User: The target is a WXG100 family type VII secretion target from Streptomyces.

Target sequence: MADPKQVVYDFNAADALSKALGLAYDKITALAELRAGQRTAQLEQVGREWRGGKRQQFDSEFNAQQAALGRLAKEVIGIQAKVNHATDQANKARAALLKNPEGN

Starting minibinder: DNNPLEITEDGNKAEVYDKDKDRTFTAINIKGKIYLYLVFDGYVFVIALDGNIYIYKVDDDVEVELYEDKDGNIKLTIEDKDYEKIYLIQ

The two are predicted to dock like this:
């Protein structure tokens, strides 16, 4: 049971989440690069044999997915920054309580 | 100061609600593996930190859940007002 005068913040959960978000960012950016490389290799192998409307639709969907991965990576790092900021605020609140244990 | 995030933790799951964007980002630990998932930009993304990234195109206003069923399979449920779709993850 938490003391009502103490900061209630799950620092371990926040730290684990921040680390997971950082790893997710790395994973998302690596996937986007891998997909671009695989597409280049596939298009070099296919050459002139695959053309027309199905190819144009495939190109459009690929580009949309790559753009969405880029925006997701930015979102993930932004959420990580907000989590880290919340942790910093909770640390400051805890530090203030330690300097003023009367806590009124 | 204002904190735009609300973090709710329950057992193996942590939900992070971003008040500025009205969006939830969920982290879940299943069998010691960590998955992150969210609905973003017309897609559902599932990011297995030690595995693959799964991407499903969706319409707006879907609800998503990642869970372990009673047989030990990891499944993603995507639900909108008309349909429910269930995908095997891994």

Every structure here is modelled, and every effect on binding is a prediction rather than a measurement.

Does E9Q/N52D in the binder leave binding unchanged?

Reply: No, predicted binding goes up sharply. Binder E9, on the first strand, sits near the like-charged target D10, whereas neutral Q9 rests against target A13. Binder I7 also gains contact with target Y9 and A14, and binder A14 with target L17. Position 52 makes no steady contact either way. Relief of repulsion is a plausible cause, though the mutations are not separated. Both enter the working design.

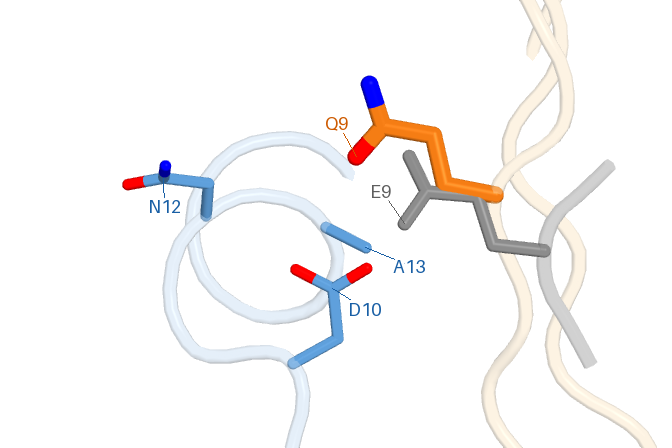
E9Q beside target D10, N12 and A13, with the old side chain gray, the new one orange and target residues blue. These views use one predicted model apiece and draw its polar contacts as dashes; a bond that most other predictions lack is treated as absent in the text.

User: If the A48D variant were made, would it lose grip on the target?

Reply: Yes, its grip is predicted to loosen. Either residue on the fifth strand only grazes target K27, so local contacts do not explain the loss. Farther away, binder I7 leaves target Y9, A13 and A14, although binder D20 gains a salt bridge to target K82. The working design keeps A48.

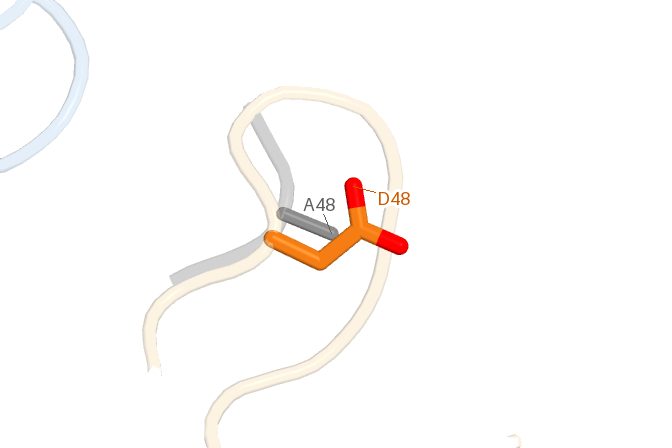
A48D, with no target residue near enough to draw.

User: Classify the effect of E15T on binding as increased, decreased or unchanged.

Reply: Essentially unchanged, by prediction. Binder E15, on the second strand, only brushes target L17, and threonine has no lasting contact, which suggests this side chain contributes little. The mutation is not carried forward.

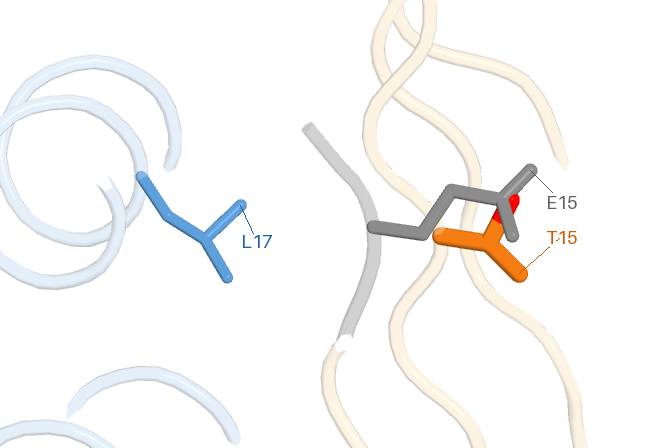
E15T near target L17.

User: Does I7Y/L49D compromise binding relative to the working design?

Reply: Yes, severely in the prediction, and the candidate cannot be placed reliably on the target. In the working design, I7 nestles among target Y9, A13, A14 and V83, while loop residue L49 covers target A20, L23 and A24. Tyrosine may crowd the first patch, and aspartate would bring charge to the nonpolar second. Either could be responsible, and neither is kept.

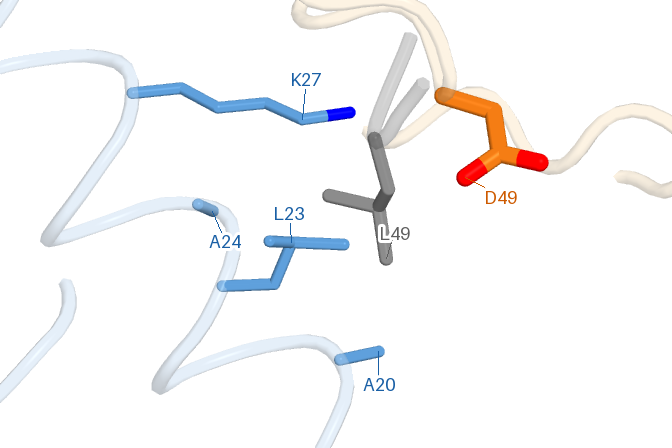
L49D with target A20, L23, A24 and K27.

User: Say we engineered N3R/E15M into the binder. Gain, loss or no real change?

Reply: A predicted loss. Binder loop position 3 trades a glancing contact with target A86 for one with target Y9, and binder M15 finds no steady partner. Those small changes explain little, but binder I7 again loses its packing against target Y9, A13 and A14. The pair is dropped.

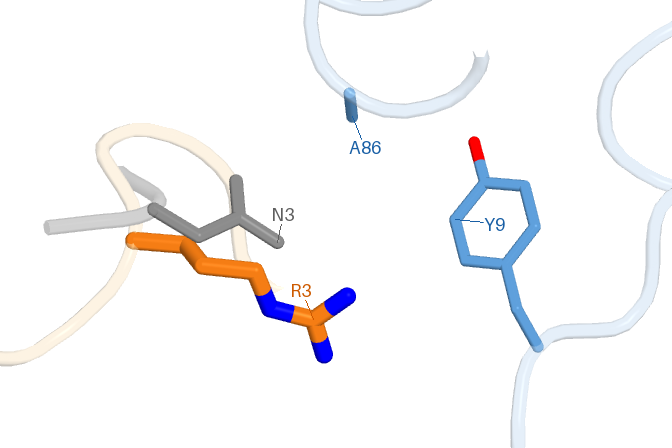
N3R with target Y9 and A86.

User: What does Y43H/F45V do to the strength of the complex?

Reply: It is expected to weaken it. On the binder's fifth strand, H43 loses the tyrosine's faint touch on target A68. Binder V45 still reaches target L72, but probably covers that leucine less fully than phenylalanine does. Binder I7 loses contacts too, so the cause is not isolated. Neither mutation stays.

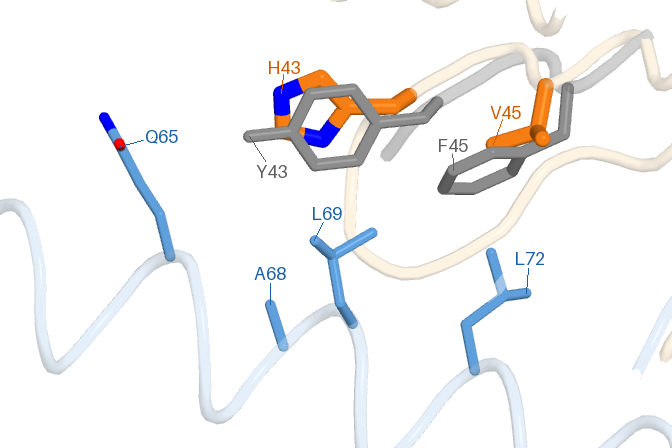
Y43H/F45V with target Q65, A68, L69 and L72.

User: Does F40W leave binding unchanged?

Reply: No, computed binding falls steeply. Binder F40, on the fourth strand, lies across target R71, L72 and E75. Tryptophan keeps the first two but loses E75, and binder I7 and Q9 both come off target A13. The larger ring may shift how the whole sheet sits against the helices. F40 remains.

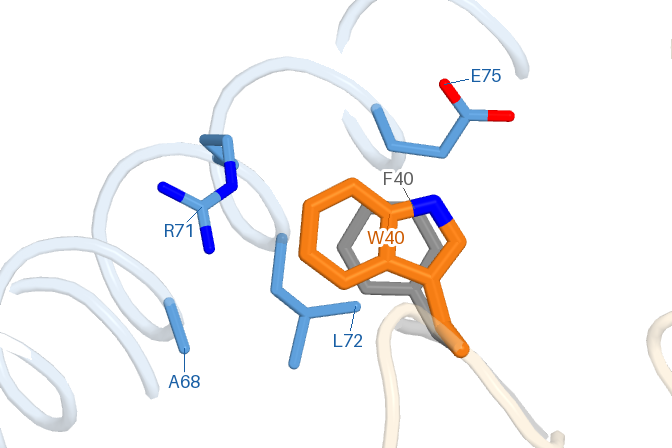
F40W with target A68, R71, L72 and E75.

User: Would an I53Y variant lose grip on the target?

Reply: Yes, its modelled grip loosens greatly. Binder I53, on the sixth strand, fits against target K27, I28 and L31. Tyrosine keeps L31 and reaches target R35 with a hydrogen bond, but gives up K27 and I28, while binder I7 also loses packing. The new bond apparently cannot replace a snug aliphatic fit, so I53 stays.

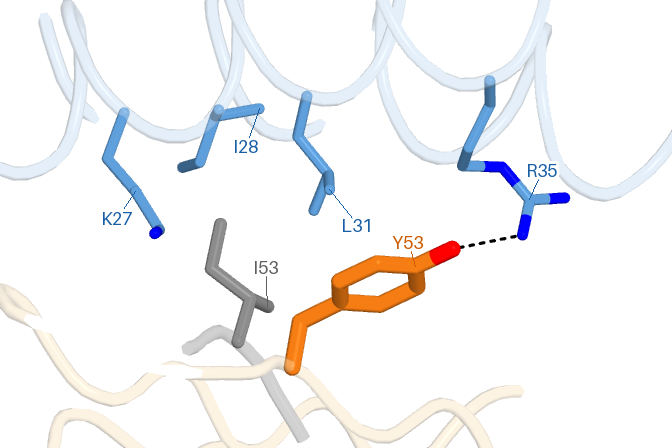
I53Y with target K27, I28, L31 and R35.

User: Would you class binding with R23P as increased, decreased or unchanged?

Reply: Greatly decreased, in a prediction that yields no dependable bound arrangement. Binder R23, on the third strand, lies against target E75 and forms a salt bridge with it. Proline removes the positive charge and lacks the backbone NH used in strand pairing, so it could harm both interface and fold. R23 is retained.

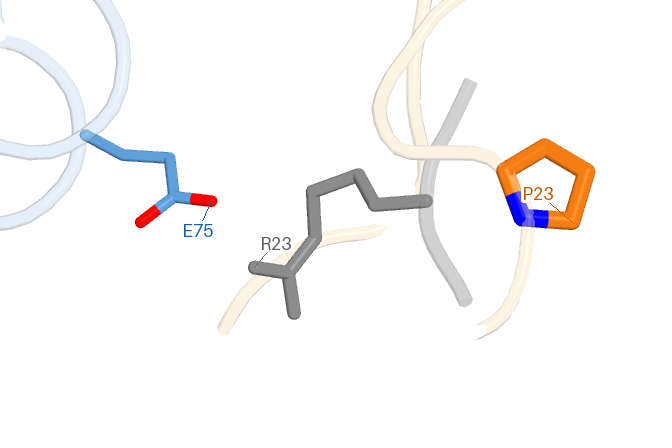
R23P with target E75.

User: Does Q9F/L38F compromise binding relative to the working design?

Reply: Yes, it is predicted to. Binder F9 spreads over target D10, A13 and A14, where glutamine meets only A13, but binder I7 loses its hold on that same area. On the fourth strand, position 38 touches target L72 with either side chain. The ring at position 9 may displace I7, though L38F could also contribute. Both are set aside.

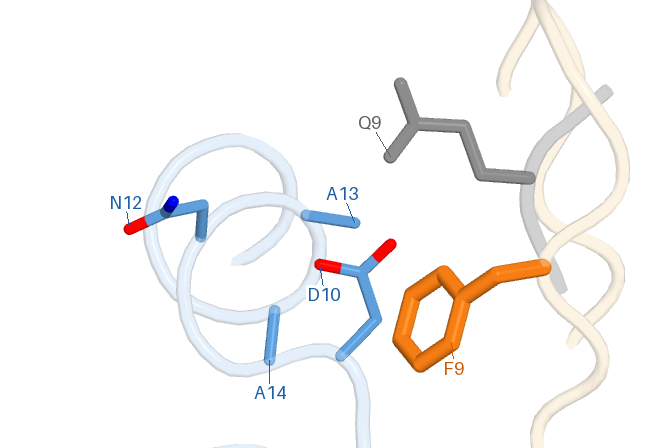
Q9F with target D10, N12, A13 and A14.

User: Say we put K21E/I47R into the binder. Gain, loss or no real change?

Reply: A large predicted loss, with no trustworthy model of the complex. Binder loop residue K21 pairs with target E75, though it also lies near the like-charged target K82, and glutamate would reverse both relationships. Binder I47, on the fifth strand, contacts target A24, K27 and I28, where arginine would put positive charge in a largely nonpolar site beside a lysine. Their effects cannot be separated, and neither is adopted.

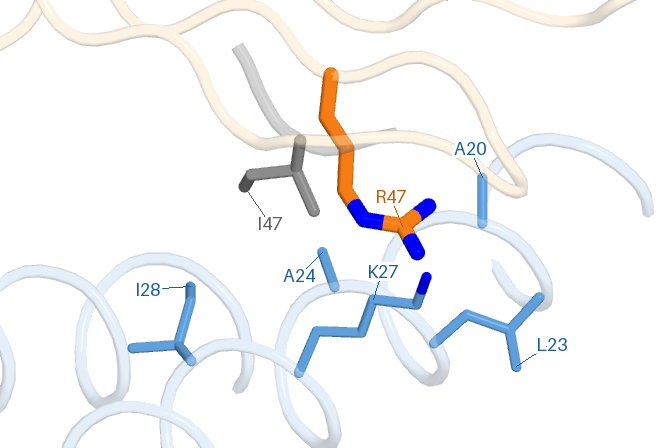
I47R with target A20, L23, A24, K27 and I28.

User: What does K21L/F40P do to the strength of the complex?

Reply: It weakens it drastically in the prediction, leaving the binder's placement uncertain. Leucine cannot form the salt bridge from binder K21 to target E75. Proline removes the ring that covers target R71, L72 and E75, and may distort the fourth strand. The working design stays as it is.

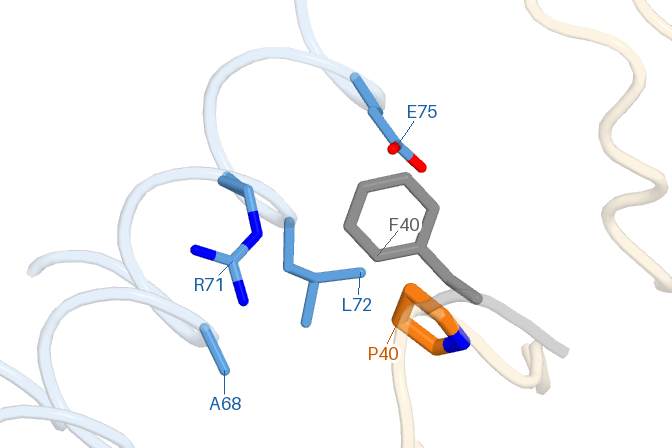
F40P with target A68, R71, L72 and E75.

User: Does Q9Y/Y43H leave binding unchanged?

Reply: No, predicted binding goes down. The binder's new tyrosine extends from target A13 onto D10 and A14, while binder I7 loses its contacts with target Y9, A13 and A14. Binder position 43 skims target A68 before and after. The resemblance to Q9F suggests that a ring here competes with I7, although both candidates carry a second mutation. This pair is not kept.

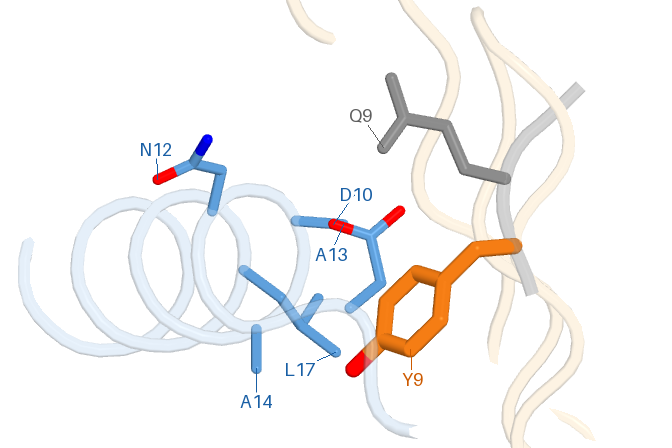
Q9Y with target D10, N12, A13, A14 and L17.

User: If I47N/L49R were made, would the binder lose grip?

Reply: Yes, its grip is expected to loosen greatly, and no reliable binding geometry emerges. Binder I47 and L49 together cover target A20, L23, A24, K27 and I28 along one helix. Polar asparagine and charged arginine probably suit this mostly nonpolar surface poorly, since burying them means stripping away water. Both are discarded.

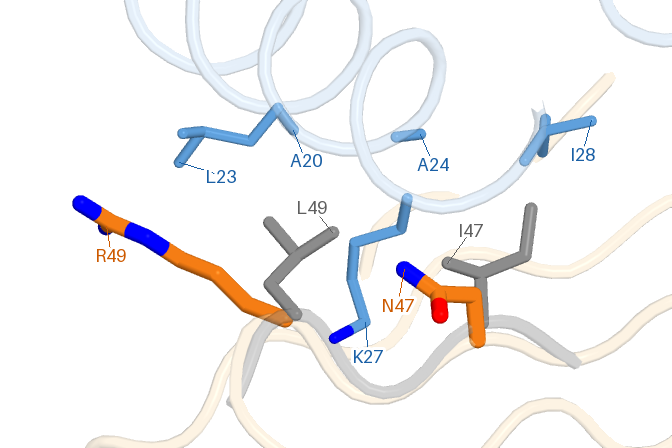
I47N/L49R laid onto the working design's pose, with target A20, L23, A24, K27 and I28.

User: Classify the effect of F25Y as increased, decreased or unchanged binding.

Reply: Increased, by prediction. Binder F25, on the third strand, contacts target L21, E75, V76 and I79. Tyrosine keeps E75 and I79 and adds a hydrogen bond to E75. Binder A14 also gains target A13, while binder D18 leaves target I79. A hydroxyl suits the neighbouring carboxylate, and that bond plausibly outweighs the lost packing. F25Y joins the working design.

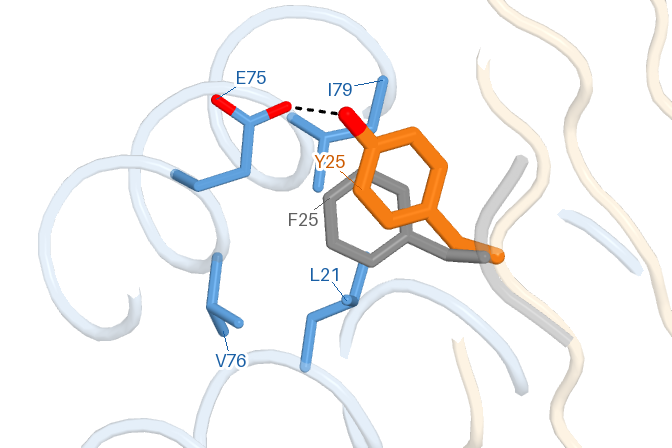
F25Y with target L21, E75, V76 and I79.

User: Does A14L/Y25F compromise binding relative to this working design?

Reply: Yes, the computed loss is large. Binder F25 lies against target L17, L21 and I79 but gives up the hydrogen bond to E75. On the second strand, binder L14 keeps target L17 and loses A13, and nearby binder I7 loses its packing. The reversion undoes a favorable change, and the size of the drop suggests that leucine's bulk adds a cost. The binder keeps A14 and Y25.

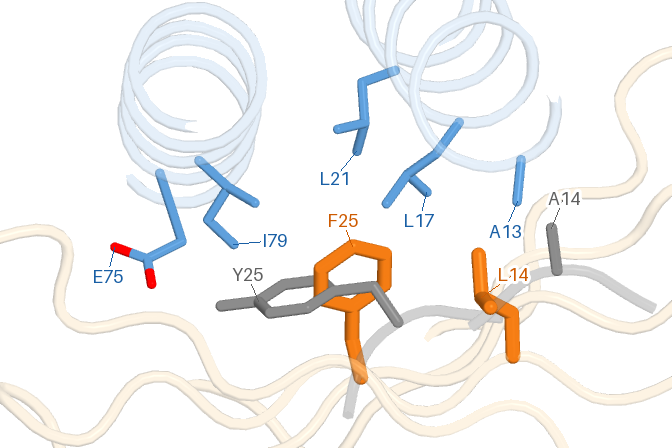
A14L/Y25F with target A13, L17, L21, E75 and I79.

User: Say we engineered in D59K. Gain, loss or no real change?

Reply: No real change is predicted. This binder loop position has no steady target contact with either charge, which probably explains the indifference. D59 stays.

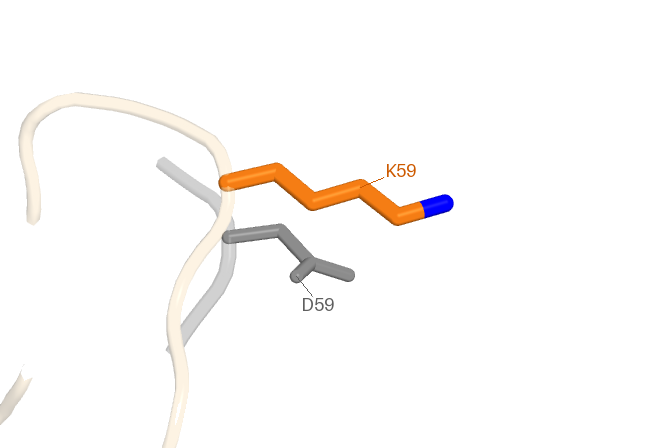
D59K, with no target residue near enough to draw.

User: Which design comes out best overall?

Reply: The one carrying E9Q/F25Y/N52D, which has a confidently modelled interface and is predicted to bind far better than the start.

Its sequence: DNNPLEITQDGNKAEVYDKDKDRTYTAINIKGKIYLYLVFDGYVFVIALDGDIYIYKVDDDVEVELYEDKDGNIKLTIEDKDYEKIYLIQ

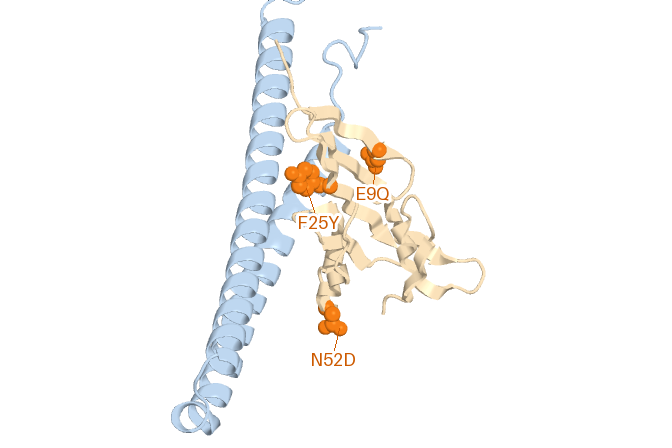
The whole final complex, with the target pale blue, the binder pale orange and side chains that differ from the start as orange spheres.

User: What does this target want from a binder?

Reply: The predictions favor a sheet that lays closely fitted nonpolar side chains across the target's helices. Aliphatic binder I47, L49 and I53 cover the face from target A20 to L31, while binder L38, F40 and F45 gather around target L72. Binder I7 sits on target Y9, A13 and A14, and loses some or all of those contacts in every weaker candidate that can still be placed.

Around that core, they favor complementary polar groups: binder K21, R23 and the Y25 hydroxyl at target E75, binder D18 at target K82, and binder D41 at target R71. Near target D10, they favor neutral glutamine at binder position 9, though its gain comes together with N52D.

They disfavor larger rings at binder positions 40 and 53, proline at 23 and aspartate at 48. Paired mutations also argue, less directly, against extra bulk at 7, 9 and 14, proline at 40, and polar or charged side chains at 47 and 49. A new hydrogen bond appears to help when the surrounding fit largely survives.